Q: What is the target, and where does the binder sit on it?

A: The target is an acyl-CoA thioester hydrolase from Arcobacteraceae, possibly just one domain of it. The binder is an antibody Fv, modelled against a site made of two helical stretches and nearby loops, with both hydrophobic and acidic side chains. Every effect on binding is judged from a predicted interface, so structures and outcomes alike are computed, not measured.

Q: Here are the sequences, numbered sequentially along each chain rather than by an antibody scheme.

Target: MQIRVYYEDTDAGGVVYHANYLKYCERARSEFFFQAGLTPVIDDAHFVIRKMDCDFLKSAFFADMLDVTSRIEIINRASFVMIQEIKRNGEVLFRTRATLVLAKDGKPKKIDSNIKDLLQSLFAKIEQ

Starting antibody: VH: QVQLVQSGAEVKKPGASVKVSCKASGYTFTGSKLNWMRQAPGQGLEWMGWIDPRYGTTTYADKFQGRVTFTLDTSISTAYMELSRLRSDDTAVYYCARDGIVGGSLSKWGQGTLVTVSS VL: DVVMTQSPLSLPVTLGQPASISCRSSQSLEAVNGINLLHWYLQKPGQSPQLLIYLNKYRASGVPDRFSGSGSGTDFTLKISRVEAEDVGVYYCMQSLQQPFTFGQGTKLEIK

A model of the two together, with the target as the first chain:
């Protein structure tokens, strides 16, 4: 997924504020659902980040064109882990390992075999 | 668990309006869209549109645009379908159904409401 | 509008035998990542429809594993490996790729 950096994403020096990297990653995750004609809601459950490990490697700037990549590392019974990277011209600026949970009414929803297969199909290595 | 309970059968004259209710229970009412379908006697299913209970936004199939209105009362987890300027070919069983795992996967249907339009 | 065409419209089957129902769409139902926005419903006599298969391959909760969906793009098949008495009713395919959502005409499955 490609994202242009606009002034609204930056501080006074034209540097992307750290929280916006997380927003770019969320847009990228959601876009896999939208491209499939779906939304990121499964049986009234939505995705919630339980934990993120973030590496802020290099700054992004106003007018940069960023590429956000996403892949599933593992799918557990009640969570799954995604690796996402934000790149500029192939150079990684930001990397995160995010643990996501399907949440329904404030509680984790089990990831059954149908949901697991659907997630694998959505995030499969298909040229986009 | 998840239930959609519709209002009872109605008999109407041509030119009248009908309002069918659909009361939801067993899930978060604002969490999924409610679709409306109808089925004329001995015929197949026809999609009429949907309402998003979170925002009250609606989509109507072109065939019903201008005659159908979907509304909500979120305080009692109830959706309504009103069809105006009734004709004899509006005689059908009307169903509400919620989206399931994904949009269009109508996982739970109401029991249906027979609307008969006759002079 | 996307036209959904089912065949056969009437399907008499012997208990314990397999059955197949075809559904063809006037345009591809495949999204960009190989997911088909095609669903199957059963309406048993005197009942409201119930979801059988969503996205052409996932069985809804409580649906026996003798039901399966196959095909892609414009041609889809619902298969019943061994028909039971409780399978009697009218089967509908439905597309949710493009509004208005549209159903096939229905296939009436009967035992005989």
């Amino acid at each position: 997924m490609q994202i242009r950096v606009y002034y609204e994403d930056t501080d006074a020096g034209g540097v992307v504020y750290h929280a916006n990297y997380l927003k770019y990653c969320e847009r990228a995750r959601s876009e896999f659902f939208f491209q499939a004609g779906l939304t990121p809601v499964i049986d009234d459950a939505h995705f919630v980040i339980r934990k993120m490990d973030c590496d802020f490697l290099k700054s992004a700037f106003f007018a940069d064109m960023l590429d956000v990549t996403s892949r599933i590392e593992i799918i557990n019974r009640a969570s799954f882990v995604m690796i996402q990277e934000i790149k500029r011209n192939g150079e990684v600026l930001f990397r995160t390992r995010a643990t996501l949970v399907l949440a329904k009414d404030g509680k984790p929803k089990k990831i059954d075999s149908n949901i697991k297969d659907l997630l694998q199909s959505l995030f499969a290595k298909i040229e986009q | 668990q998840v239930q959609l309970v519709q209002s009872g059968a109605e008999v109407k004259k041509p030119g009248a309006s009908v309002k069918v209710s659909c009361k939801a229970s067993g899930y978060t009412f604002t969490g999924s869209k409610l679709n409306w379908m109808r089925q004329a006697p001995g015929q197949g299913l026809e999609w009429m549109g949907w309402i998003d209970p979170r925002y009250g936004t609606t989509t109507y199939a072109d065939k019903f645009q201008g005659r159908v209105t979907f509304t909500l009362d979120t305080s009692i987890s109830t959706a309504y379908m009103e069809l105006s300027r009734l004709r004899s070919d509006d005689t059908a069983v009307y169903y509400c159904a919620r989206d399931g795992i994904v949009g269009g996967s109508l996982s739970k249907w109401g029991q249906g409401t027979l609307v008969t339009v006759s002079s | 509008d996307v036209v959904m065409t089912q065949s056969p419209l009437s399907l008499p089957v012997t208990l314990g035998q397999p059955a197949s129902i075809s559904c063809r769409s006037s345009q591809s139902l495949e999204a960009v990542n190989g997911i088909n926005l095609l669903h199957w419903y059963l309406q048993k006599p005197g009942q409201s429809p119930q979801l059988l298969i969503y996205l052409n391959k996932y069985r809804a909760s409580g649906v026996p594993d003798r039901f399966s969906g196959s095909g892609s793009g414009t041609d889809f098949t619902l298969k019943i490996s061994r028909v039971e008495a409780e399978d009697v009713g009218v089967y509908y395919c439905m597309q949710s790729l493009q509004q208005p959502f549209t159903f096939g005409q229905g296939t009436k499955l009967e035992i005989k």

How do they meet?

A: The heavy chain mainly faces the target's loops. Its R98 forms a salt bridge with D44, its S32 and T28 hydrogen-bond to D44 and D105 respectively, and its CDR-H3 lies against L38 and D43. The light chain covers the helices, with CDR-L1 on target Q35, A36 and L122, and CDR-L2 on N114, D117 and L118.

Q: What does heavy-chain G31N, in CDR-H1, do?

A: Predicted binding is improved. Glycine only grazes target V41 and D44, whereas asparagine rests against D44 and hydrogen-bonds to D105. An amide can donate hydrogen bonds to a carboxylate, which plausibly explains why it suits this acidic patch. The mutant becomes the parent sequence, the one used for further mutations and comparisons.

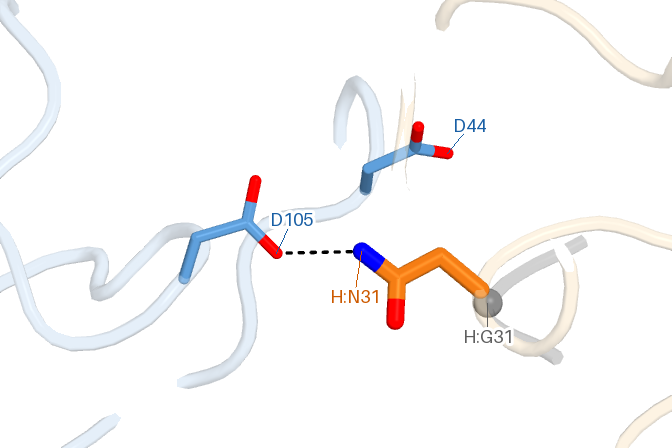
Heavy-chain G31N beside target D44 and D105, with the old side chain gray, the new one orange and target residues blue. In every panel, a dashed line is a polar contact in that particular model; the description keeps to bonds found in a majority of the models.

Q: And light-chain A31D/Y54H?

A: This mutant ranks far worse and is dropped. In the parent sequence, light-chain A31 in CDR-L1 sits against target A36, and framework Y54 hydrogen-bonds to target N114. The mutant cannot be placed reliably, so its contacts are unknown. Aspartate may be unwelcome at a small nonpolar contact, and the shorter histidine may not reach N114, but either mutation could be responsible.

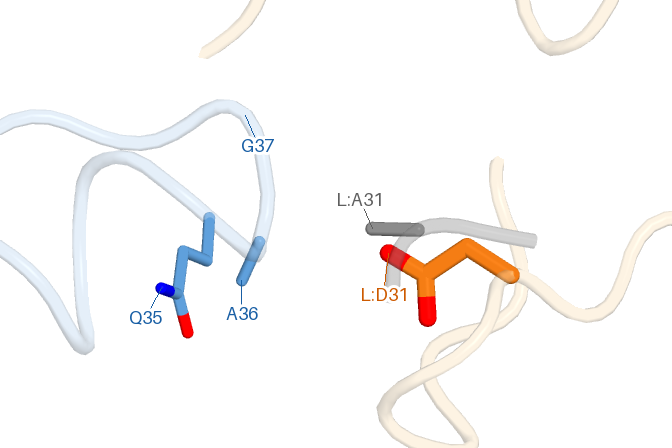
Light-chain A31D with target Q35, A36 and G37.

Q: How does heavy-chain I101V/G103R, in CDR-H3, fare?

A: Computed binding goes down sharply, and the parent sequence stays. Heavy-chain I101 normally lies against target D43, with a hydrogen bond between their backbones, while G103 just brushes target L38. No dependable bound structure emerges for the mutant. Valine removes only a little bulk, whereas arginine puts a long, charged side chain where there was none. That makes G103R the likelier cause, though this pair cannot prove it.

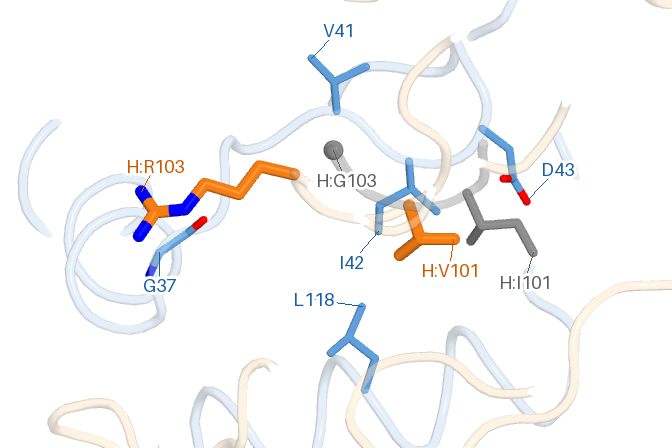
Heavy-chain I101V/G103R with target G37, V41, I42, D43 and L118.

Q: What about heavy-chain I101V with light-chain A60V, in CDR-L2?

A: It ranks better, and both mutations join the parent sequence. Heavy-chain V101 keeps the packing and backbone hydrogen bond with target D43, and light-chain position 60 has no consistent target contact as either residue. The contacts therefore don't explain the gain, and neither mutation can take the credit alone. Valine is evidently acceptable here, which adds to the suspicion on heavy-chain G103R.

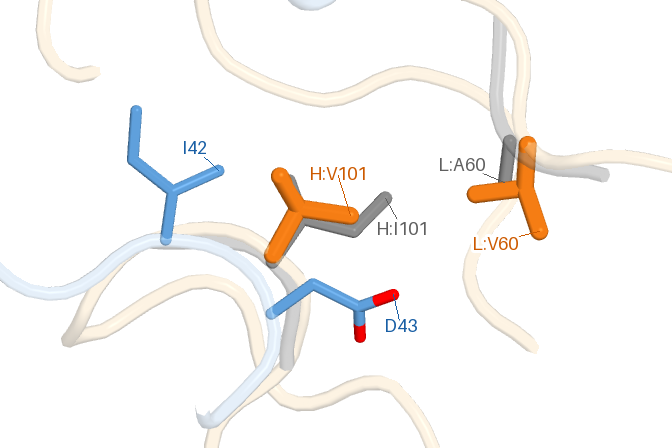
Heavy-chain I101V and light-chain A60V, with target I42 and D43.

Q: What happens with light-chain Y58A, in CDR-L2?

A: It is predicted to bind far worse and is not kept. The tyrosine lies across target N114, D117 and L118, hydrogen-bonding to D117 and to the backbone of L118. With alanine, the antibody has no reliable placement. A methyl group offers neither the ring's broad surface nor its hydroxyl, so the mutation probably removes an anchor on this helix.

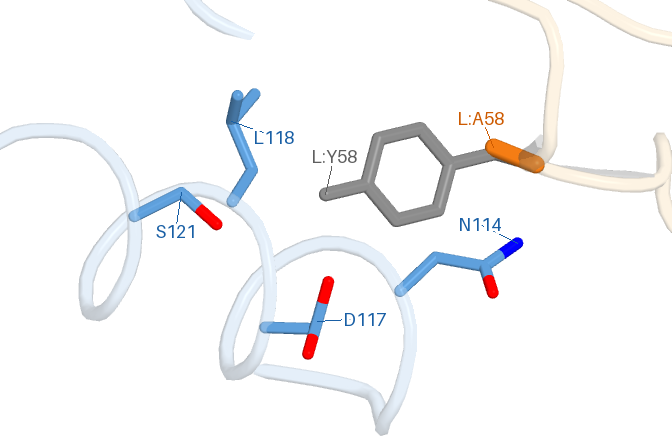
Light-chain Y58A laid onto the parent sequence's pose, with target N114, D117, L118 and S121.

Q: And light-chain I35F/R59A, in CDR-L1 and CDR-L2?

A: The pair underperforms in silico by a wide margin and is set aside. Light-chain I35 touches target S121 and L122, and phenylalanine extends that to A36, L38 and L118. Meanwhile, light-chain V32 loses target A36, and light-chain L55 loses target L118, so the ring may be displacing its neighbours. Light-chain A59 retains the hydrogen bond to target N114, which uses the binder's backbone, though losing a positive charge could still matter. More contacts at one position need not make a better interface.

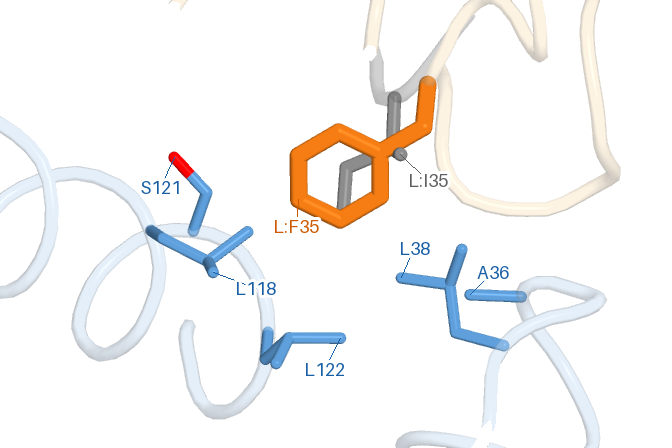
Light-chain I35F among target A36, L38, L118, S121 and L122.

Q: How does light-chain Y58R compare with the parent sequence?

A: Predicted binding is greatly reduced, so tyrosine stays. The modelled complex is too uncertain to show whether anything replaces its contacts with target N114, D117 and L118. Arginine could in principle pair with D117, but a flexible, charged chain seems a poor substitute for a flat ring tipped with a hydroxyl.

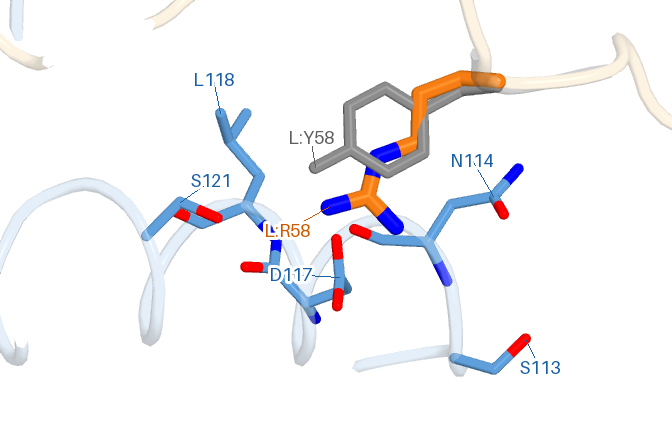
Light-chain Y58R laid onto the parent sequence's pose, with target S113, N114, D117, L118 and S121.

Q: What does heavy-chain T28R do together with light-chain Y54A?

A: The mutant ranks far worse, and neither mutation is kept. Beforehand, heavy-chain T28 in CDR-H1 hydrogen-bonds to target D105, while light-chain Y54 only skims target N114 in this parent sequence. Afterwards there is no trustworthy arrangement to read. Arginine may be too long for threonine's place despite the attractive charge, or the framework tyrosine may support the adjoining CDR-L2.

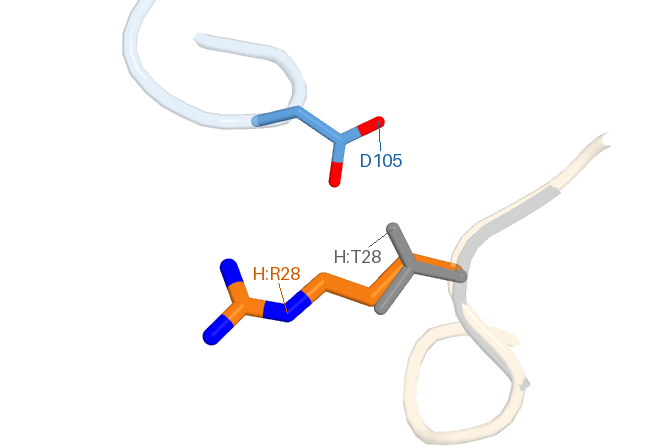
Heavy-chain T28R laid onto the parent sequence's pose, with target D105.

Q: And light-chain V32I, in CDR-L1?

A: Predicted binding is essentially unchanged. Isoleucine rests on target Q35 and A36 just as valine does. Both are branched and hydrophobic, and the extra carbon apparently finds nothing more to do. The parent sequence keeps valine.

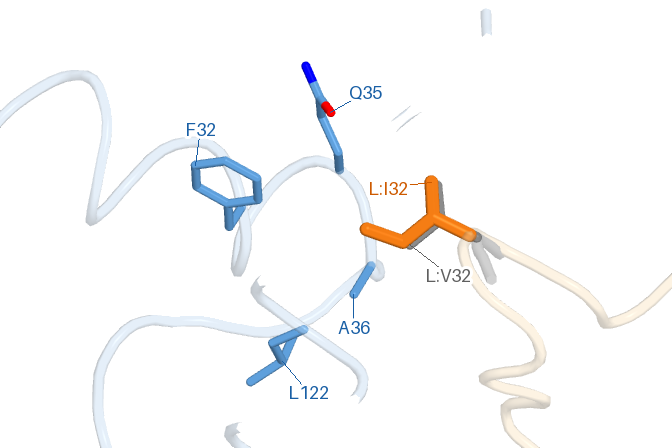
Light-chain V32I with target F32, Q35, A36 and L122.

Q: What about heavy-chain V102Y with light-chain I35F?

A: Computed binding goes down steeply, and the pair is discarded. In the parent sequence, heavy-chain V102 in CDR-H3 meets target L38, and light-chain I35 meets target S121 and L122. The mutant settles into no convincing position. Both mutations replace branched aliphatic side chains with larger rings, so crowding is plausible, though their shares cannot be separated.

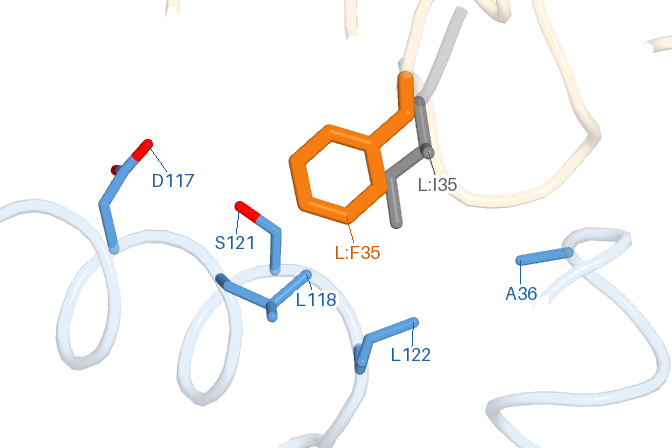
Light-chain I35F with target A36, D117, L118, S121 and L122.

Q: How does light-chain I35L/L37F, within CDR-L1, turn out?

A: It is predicted to bind much worse, leaving the parent sequence as it is. Light-chain I35 normally contacts target S121 and L122, and light-chain L37 lies against target G37, but the mutant's contacts cannot be assigned with confidence. Packing against glycine means approaching the backbone closely, perhaps too closely for phenylalanine. Leucine also branches differently from isoleucine, so that swap may not be harmless.

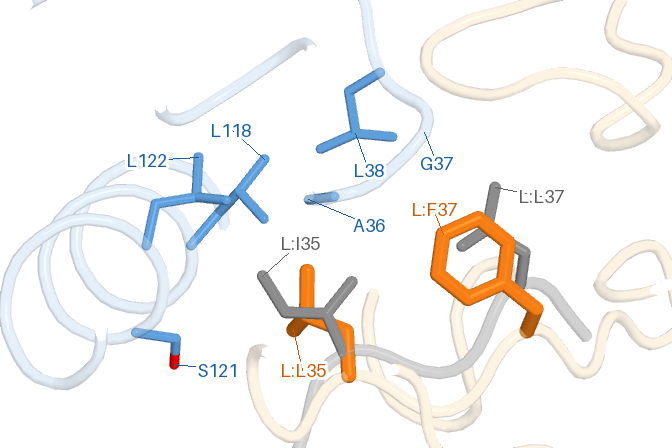
Light-chain I35L/L37F with target A36, G37, L38, L118, S121 and L122.

Q: What does heavy-chain G100N, in CDR-H3, do?

A: It ranks worse, so glycine remains. Glycine hardly reaches target D43, whereas asparagine hydrogen-bonds to it and adds backbone-to-backbone bonds with D43 and D44. Light-chain L55 also gains contact with target L38. However, heavy-chain T28 and N31 lose their hydrogen bonds to target D105, and N31 no longer rests on D44. The local gains seem to cost more in CDR-H1 than they return.

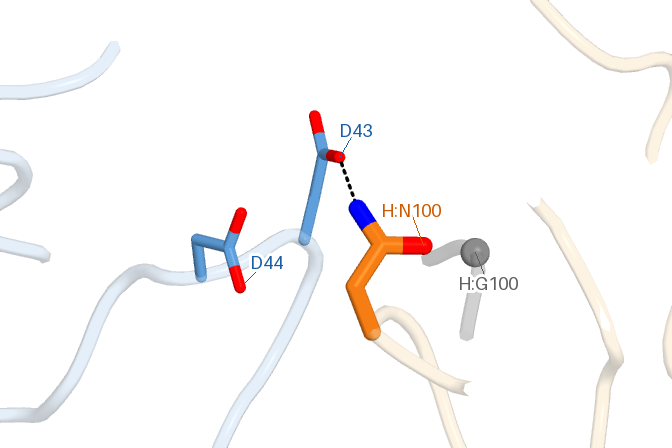
Heavy-chain G100N with target D43 and D44.

Q: And light-chain Y58S?

A: It underperforms badly in silico and is not carried forward. Tyrosine's packing and hydrogen bonds along target N114, D117 and L118 give way to an uncertain complex. Serine has a hydroxyl but lacks the ring's reach and surface. Taken with alanine and arginine, this suggests that a small side chain, a long one or a hydroxyl alone cannot do tyrosine's job.

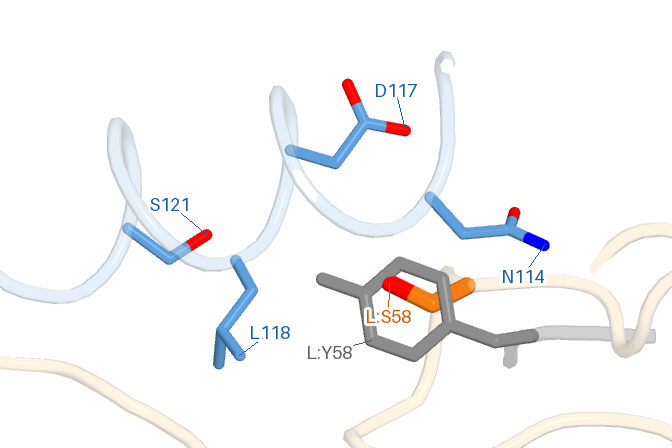
Light-chain Y58S with target N114, D117, L118 and S121.

Q: What about heavy-chain S107G, in CDR-H3, with light-chain G34D, in CDR-L1?

A: This mutant outperforms the parent sequence in silico, and both mutations are kept. Neither position touches the target consistently, before or after, so the contacts offer no explanation. Adding or removing glycine changes which shapes a loop can adopt, making an indirect effect possible, but it cannot be assigned to either mutation.

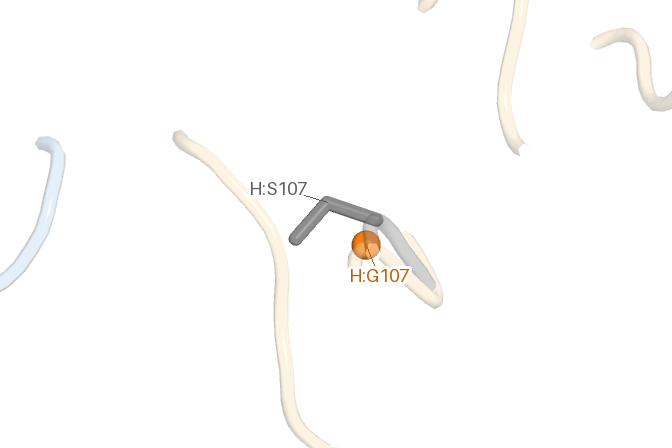
Heavy-chain S107G, with no target residue near enough to be drawn.

Q: Which design ranks best overall?

A: The one with heavy-chain G31N/I101V/S107G and light-chain G34D/A60V. It ranks far better than the starting antibody, and its interface is predicted with confidence.

Its sequence: VH: QVQLVQSGAEVKKPGASVKVSCKASGYTFTNSKLNWMRQAPGQGLEWMGWIDPRYGTTTYADKFQGRVTFTLDTSISTAYMELSRLRSDDTAVYYCARDGVVGGSLGKWGQGTLVTVSS VL: DVVMTQSPLSLPVTLGQPASISCRSSQSLEAVNDINLLHWYLQKPGQSPQLLIYLNKYRVSGVPDRFSGSGSGTDFTLKISRVEAEDVGVYYCMQSLQQPFTFGQGTKLEIK

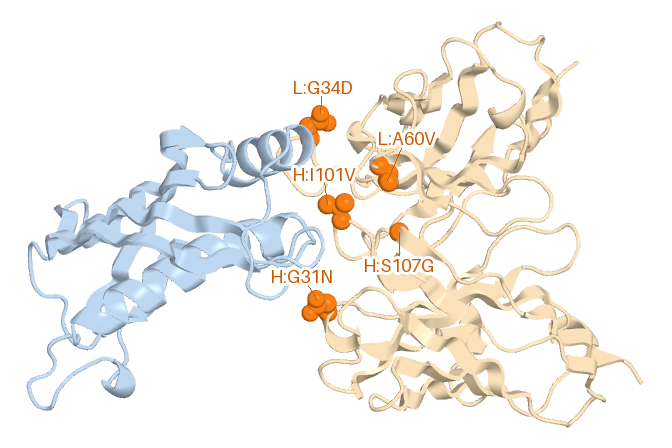
The whole final complex, with the target pale blue, the binder pale orange and side chains that differ from the start as orange spheres.

Q: So what does this target want from a binder?

A: At the acidic loops, the predictions favor well-placed polar partners: heavy-chain T28 and N31 for target D105, and heavy-chain R98 for target D44. Heavy-chain G31N is the only gain traced to a single mutation. Heavy-chain position 101 holds target D43 through packing and its backbone, as either valine or isoleucine.

On the helices, they favor tyrosine at light-chain 58, flanked by K57 in a salt bridge with target D117 and by the R59 backbone bonding to target N114. Light-chain N33 hydrogen-bonds to the backbone of target S121 and A124. The patch around target A36, G37, L38, L118 and L122 suits aliphatic side chains: heavy-chain V102 and light-chain A31, V32, I35, L37 and L55, with isoleucine doing about as well at 32.

The predictions argue against replacing light-chain Y58, or gaining CDR-H3 bonds at the expense of CDR-H1. Less certainly, because the mutations come in pairs, they disfavor aromatic bulk or new charge at the hydrophobic patch, and replacing heavy-chain T28 or light-chain Y54. They favor keeping glycine at heavy-chain 100, and probably at 103, where a larger side chain risks disturbing contacts made elsewhere.